Designing a minibinder against RecR

A lone tyrosine supplied the only aromatic ring in a surface patch of recombination protein RecR from Prochlorococcus marinus. It sat on a helix among aliphatic, polar and charged side chains, near a loop bearing a proline and a methionine.

The target sequence was: MIDQFERLPGIGPRTAQRLALHLLRQPEDQIRAFAEALLAARSQVGQCQTCFHLSAEPLCDICRDGTRCDQLLCVVADSRDLLALERTREYKGRYHVLGGLISPMDGIGPDMLQIPSLIQRVDRDGISEVILALTPSVEGDTTSLYLARLLKPFTQVSRIAYGLPVGSELEYADEVTLTRALEGRRAMQ

The starting design, a helical minibinder of 66 residues, was: DEEEEELKELIRLLAEKHGSEAVAEALASLLFPGANRKELVEALRYVRDNDDIPEAIERWKDAAEQ

The two are predicted to dock like this:
């Protein structure tokens, strides 16, 4: 049990132990309900057929939403990034979820991601702009540059701007973050 | 495997020396139009030994056109 909790992101050995001991103090009925809920979610939740976002239905709520602009695609690595952008309530287009990033270090090539399906979707649906919303890392930059070169014959490609977190102090920002924030500067109006 | 481990170490070392953006540019340039893992390792070894990312990419492209 403890070992399984440690495999979860952000859970260290002490937290894993606390979670395990808490569950072992619960009635067996509650443990069974928890385990069954995990299995049911894993079996009932699949991927949207169009954008590969997590979905209990063949099309996710976003792909079914006819009020969305169908000419804009925002490309994200996973459903968590999609949900973060949705919380802003500012994006009116649709998404494409890659399922990861190109990572030669981890043996993840372009063919292991939803990249062929993205290209087909852009061409098939006449997408006018693809917005890359991938993290600024070696893997995210590699994936963004790869996709930009692959997509340029078909559509306009842009990348979201990266900046300092609201309320942050310049003194404590790392060099890459500051460099990218300066590069993304805008004229004041 | 051996190529995966070497590739991981090469990317780490080159990102430290040249910066992560430069390594990402090199990887993207090699992956498009399609260096395989062995070819990526060879190109990154050239960068390690010569400190010349543009040349490593050009050498790979020239070899691929043969």
């Amino acid at each position: 049990m403890i070992d399984q909790f440690e495999r979860l992101p952000g859970i260290g050995p002490r937290t894993a132990q606390r979670l395990a001991l808490h569950l072992l103090r619960q009635p067996e009925d509650q443990i069974r309900a928890f385990a069954e809920a995990l299995l049911a979610a894993r079996s009932q939740v699949g991927q949207c057929q169009t954008c590969f976002h997590l979905s209990a239905e063949p099309l996710c709520d976003i792909c079914r939403d006819g009020t969305r602009c169908d000419q804009l695609l925002c490309v994200v690595a996973d459903s968590r990034d999609l949900l973060a952008l949705e919380r802003t309530r500012e994006y009116k287009g649709r998404y494409h979820v890659l399922g990861g990033l190109i990572s030669p270090m981890d043996g993840i090539g372009p063919d292991m991601l939803q990249i062929p399906s993205l290209i087909q979707r852009v061409d098939r649906d006449g997408i006018s702009e693809v917005i890359l919303a991938l993290t600024p890392s070696v893997e995210g930059d590699t994936t963004s540059l790869y996709l930009a070169r692959l997509l340029k014959p078909f559509t306009q490609v842009s990348r979201i701007a990266y900046g300092l977190p609201v309320g942050s102090e310049l003194e404590y920002a790392d060099e890459v973050t500051l460099t990218r924030a300066l590069e993304g500067r805008r004229a004041m109006q | 495997d051996e190529e995966e481990e070497e590739l991981k170490e090469l990317i780490r070392l080159l990102a430290e020396k040249h910066g992560s953006e430069a390594v990402a540019e090199a990887l993207a340039s090699l992956l498009f139009p399609g260096a395989n893992r062995k070819e990526l390792v060879e190109a990154l070894r050239y960068v390690r030994d010569n400190d010349d990312i543009p040349e490593a990419i050009e050498r790979w492209k020239d070899a691929a056109e043969q």

All structures and binding outcomes described here were computed, and none was tested by experiment. A script chose the mutations and applied each set to the incumbent, the best design so far. The starting design had no reliably predicted position on RecR.

Design 1. The binder mutations K8I+S29W were predicted to weaken binding. They put a branched hydrophobic residue on helix 1 and a bulky aromatic one on helix 2. Neither this design nor its parent could be placed on the target with confidence, so contacts offered no explanation.

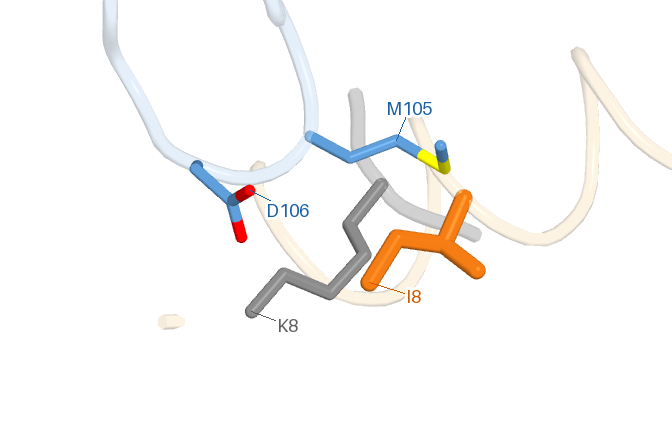
K8I is shown near target M105 and D106, with the old side chain gray, the new one orange and the target residues blue. Each close-up shows one of several predicted models, with close polar atoms joined by dashes; some don't hold up in repeat predictions, and the text doesn't count them.

Design 2. With E4N+K8E+A28L, predicted affinity was lower than for the starting design. Helix 1 exchanged one acid for an amide and a lysine for an acid, while helix 2 gained a larger aliphatic group. The binding geometry stayed uncertain, as did the cause, and the starting design remained the incumbent.

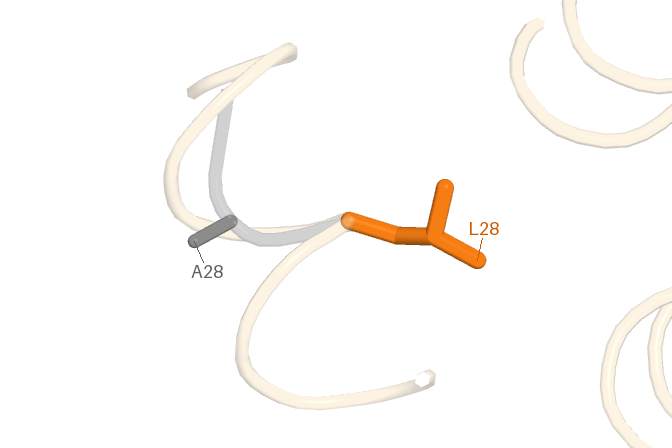
A28L is shown with the old binder laid onto the new pose and no target residue close enough to draw.

Design 3. E4Q+S29A was predicted to strengthen binding and became the incumbent. The binder now adopted a defined pose, with Q4 on helix 1 hydrogen bonding to the backbone of target P104 and M105. On helix 2, A29 only grazed target R149. A neutral amide can donate hydrogen bonds where a carboxylate cannot, which plausibly suited the loop, although the two mutations were not separated here.

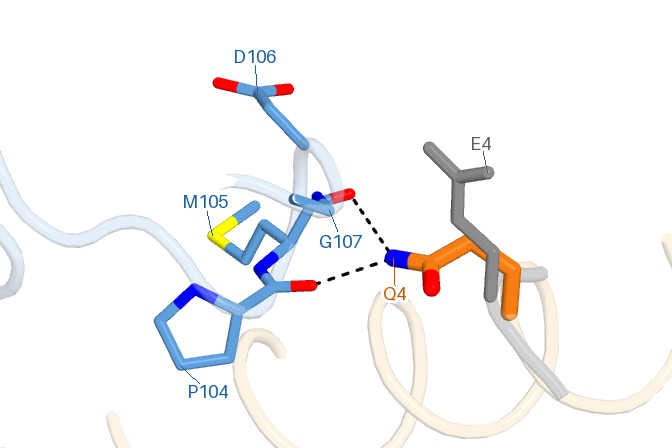
E4Q is shown beside target P104, M105, D106 and G107.

Design 4. E21K+A24S, both on helix 2, was predicted to diminish binding slightly. Binder E21 had formed a salt bridge with target R180 while lying near the like charges of D141 and E183, whereas K21 paired with E183. Binder A24 had rested against target D141 and T142. Serine kept the D141 contact and hydrogen bonded to the V138 backbone, but lost T142. The new polar interactions apparently fell just short of repaying those given up.

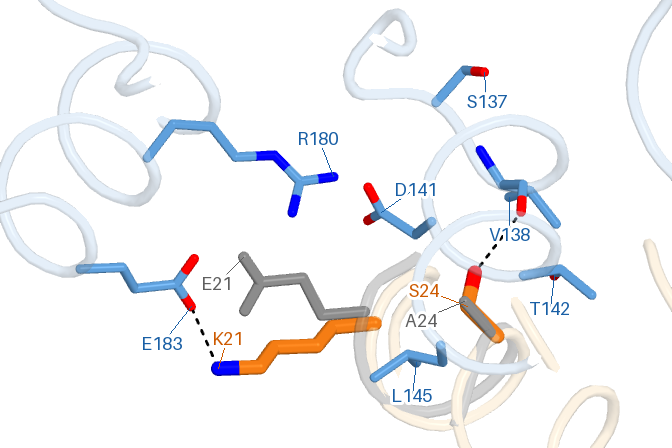
A24S and E21K are shown with target residues including V138, D141, T142, R180 and E183.

Design 5. The helix 1 mutations Q4E+R12E were predicted to be harmful. Binder E4 merely brushed target M105 and G107, without glutamine's backbone hydrogen bonds, and position 12 lost its faint contact with M105. Elsewhere, binder A28 reached target Y146, but I11, A24 and E25 parted from target P104, T142 and L145, respectively. Binder K61 also approached the like charge of target R149. Losing the hold on the loop may have shifted the whole binder.

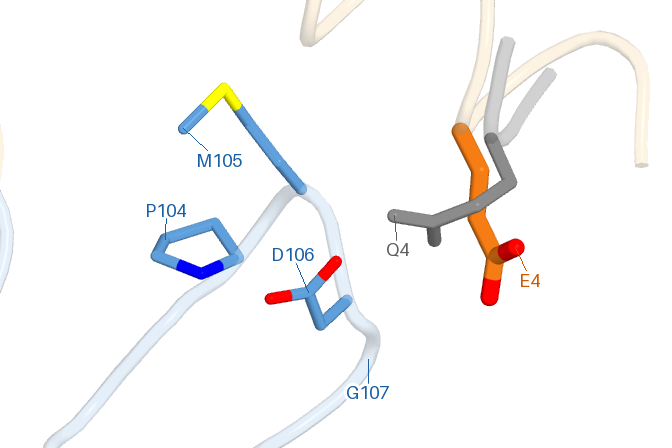
Q4E is shown next to the target loop from P104 to G107.

Design 6. The design carrying D1G+Q4E+E25S was predicted to bind more weakly than the incumbent. Binder position 1 made no lasting contact in either form. E4 lay against target M105 but lacked the backbone hydrogen bonds and sat near the acidic D106. On helix 2, shortening E25 to serine loosened its contact with target L145, and binder I11 and L27 both left target P104. Repulsion from D106 was a plausible contributor.

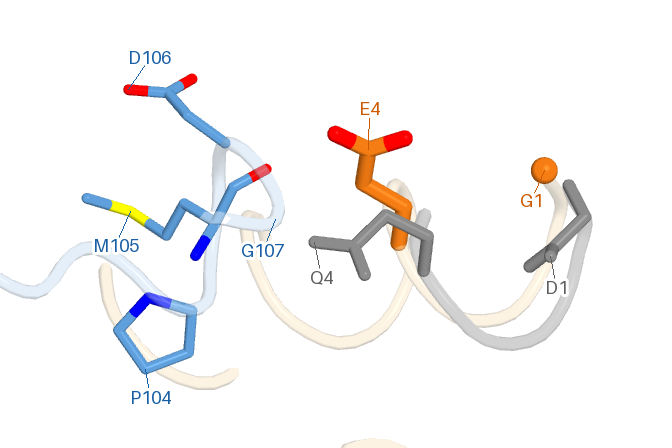
Q4E and D1G are shown with target P104, M105, D106 and G107.

Design 7. For Q4K+L7I, predicted affinity was far lower. In the incumbent, Q4 had hydrogen bonded to the target loop while L7 leaned on its P104, but now no dependable pose remained. Lysine is longer than glutamine and charged, and isoleucine branches closer to the backbone than leucine. Either change could have spoiled the fit of helix 1.

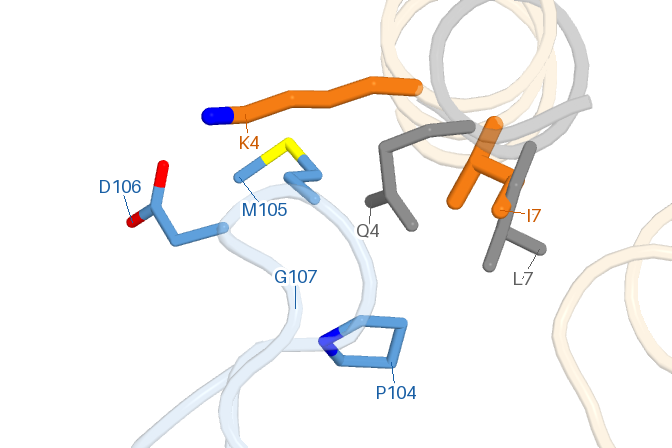
Q4K and L7I are shown alongside target residues P104 through G107.

Design 8. A28Q+L31I was predicted to weaken binding slightly. Both helix 2 positions gained partners: residue 28 added target Y146 to L145, and residue 31 added target P110 to Y146. However, target P104 lost its hydrogen bond from binder Q4 and its contact with I11. The local gains seemed to come at the expense of helix 1.

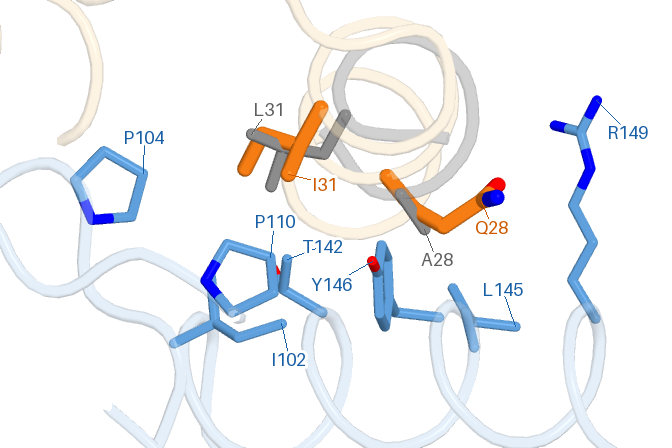
L31I and A28Q are shown among target residues including P104, P110, L145 and Y146.

Design 9. The single mutation A28E was predicted to diminish binding. Alanine had contacted target L145, and glutamate also reached Y146 and formed a salt bridge with R149, while binder L31 picked up target I102. Yet Q4 again lost its hydrogen bond to target P104, and I11 its packing there. Together with design 8, this suggested that a longer side chain at 28 levered helix 1 away from the loop. Design 3 remained the incumbent.

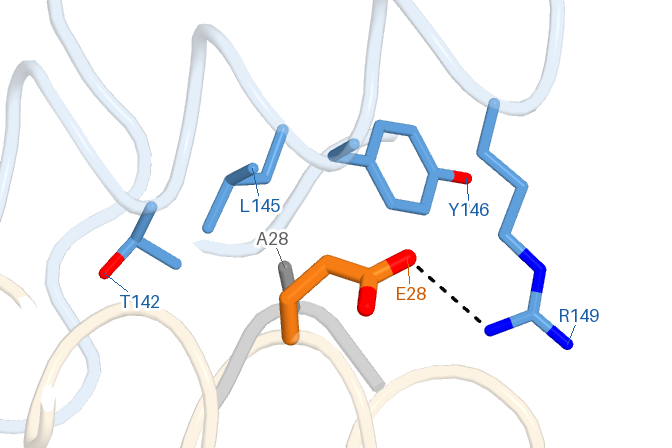
A28E is shown with target T142, L145, Y146 and R149.

Design 10. R12K+F32Y was predicted to boost binding, and both mutations were carried forward. On helix 1, lysine skimmed target M105 much as arginine had. On helix 2, tyrosine lay against target Y146, R149 and L150, the same partners as phenylalanine. Its hydroxyl may have suited this partly polar surface, but the unchanged contacts neither explained the gain nor showed which mutation produced it.

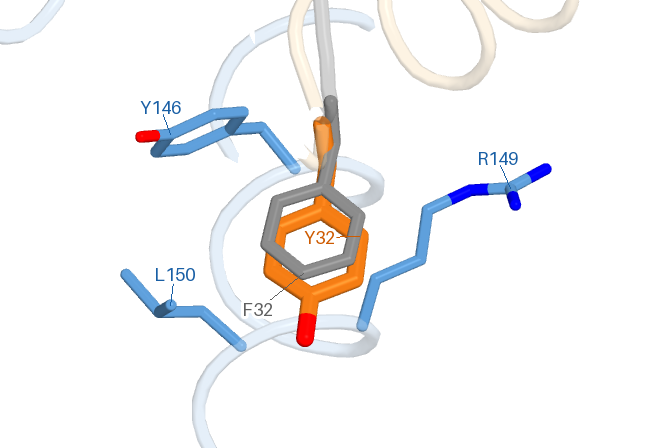
F32Y is shown beside target Y146, R149 and L150.

Design 11. S20A+A24T was predicted to weaken binding greatly, and the binder could no longer be placed reliably. On helix 2, S20 had lightly touched target V138 and V176, and A24 had fitted against D141 and T142. Serine at 24 had preserved a pose in design 4, so branched threonine may have been too bulky. Removing the hydroxyl of S20, of a kind that often caps a helix, could also have mattered.

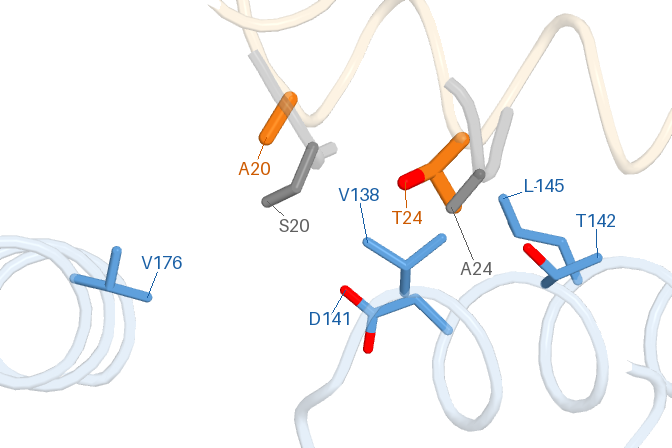
A24T and S20A are shown with target V138, D141, T142, L145 and V176.

Design 12. Predicted affinity was higher with L13R+A15I+S20N, which became the incumbent. On helix 1, A15 had made no persistent contact, whereas isoleucine reached target V138. Binder N20 also settled against V138, which serine had only grazed. Position 13 stayed out of the interface. Better burial of the hydrophobic valine was a likely benefit, though no single mutation could be credited.

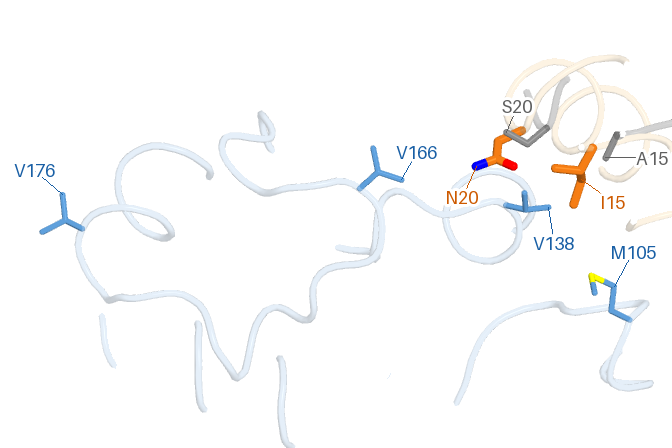
S20N and A15I are shown with target M105, V138, V166 and V176.

Design 13. With N20S+E25T+A28Q, the binder was predicted to bind far more weakly. In the incumbent, N20 had contacted target V138, E25 had contacted L145, and A28 had met both L145 and Y146. No trustworthy pose survived these changes along helix 2. The earlier design containing A28Q had suffered only slightly, so the other mutations or the altered background probably contributed.

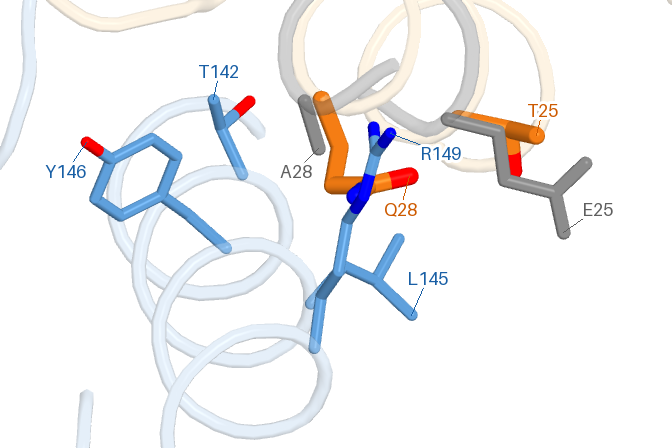
A28Q and E25T are shown near target T142, L145, Y146 and R149.

Design 14. P33Y was predicted to be helpful and was kept. Proline, at the end of helix 2, had no consistent target contact, and tyrosine only brushed target R149. Meanwhile binder A28 gained target T142, and E25 lost L145. So light a direct contact explained little, and replacing the rigid proline may instead have let the helix settle differently.

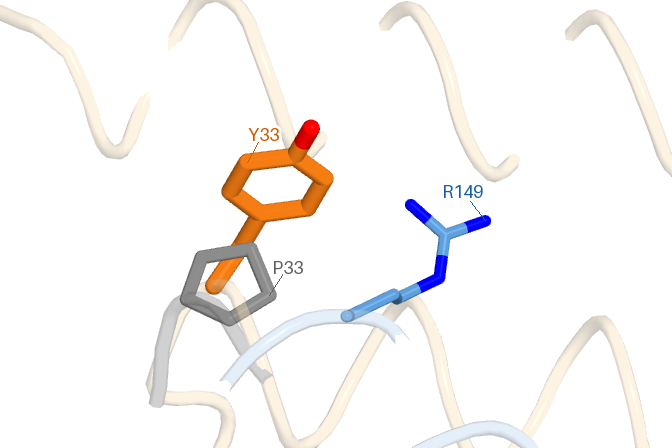
P33Y is shown next to target R149.

Design 14 was the best overall, with a confidently modelled interface and a predicted affinity far above that of the starting design. It carried E4Q+R12K+L13R+A15I+S20N+S29A+F32Y+P33Y.

Its sequence was: DEEQEELKELIKRLIEKHGNEAVAEALAALLYYGANRKELVEALRYVRDNDDIPEAIERWKDAAEQ

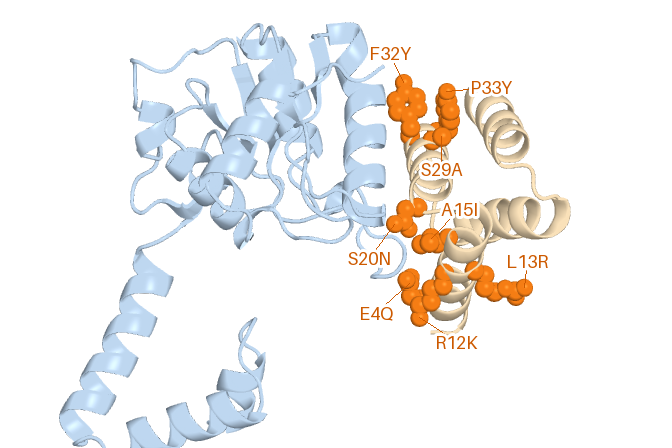
The whole final complex is shown with the target pale blue, the binder pale orange and the side chains that differ from the start as orange spheres.

The predictions favored a binder that held the target's loop and helix together. At the loop, they favored a neutral glutamine at binder position 4, hydrogen bonded to the backbone of target P104 and M105. The binder's aliphatic L7, I11, L27 and L40 surrounded P104, while K8, I11 and K12 lay against M105. Along the target helix, the preferred arrangement placed hydrophobic I15 on target V138, small alanines at 24 and 28 against D141, T142, L145 and Y146, L31 on Y146, and aromatic Y32 across Y146, R149 and L150.

The predictions disfavored designs with a charge at binder position 4, a longer side chain at 28, or branching near the backbone at 7, 24 or 25, although of these only A28E was tried alone. Above all, they favored preserving the contacts around target P104, whose loss even a new salt bridge did not appear to offset.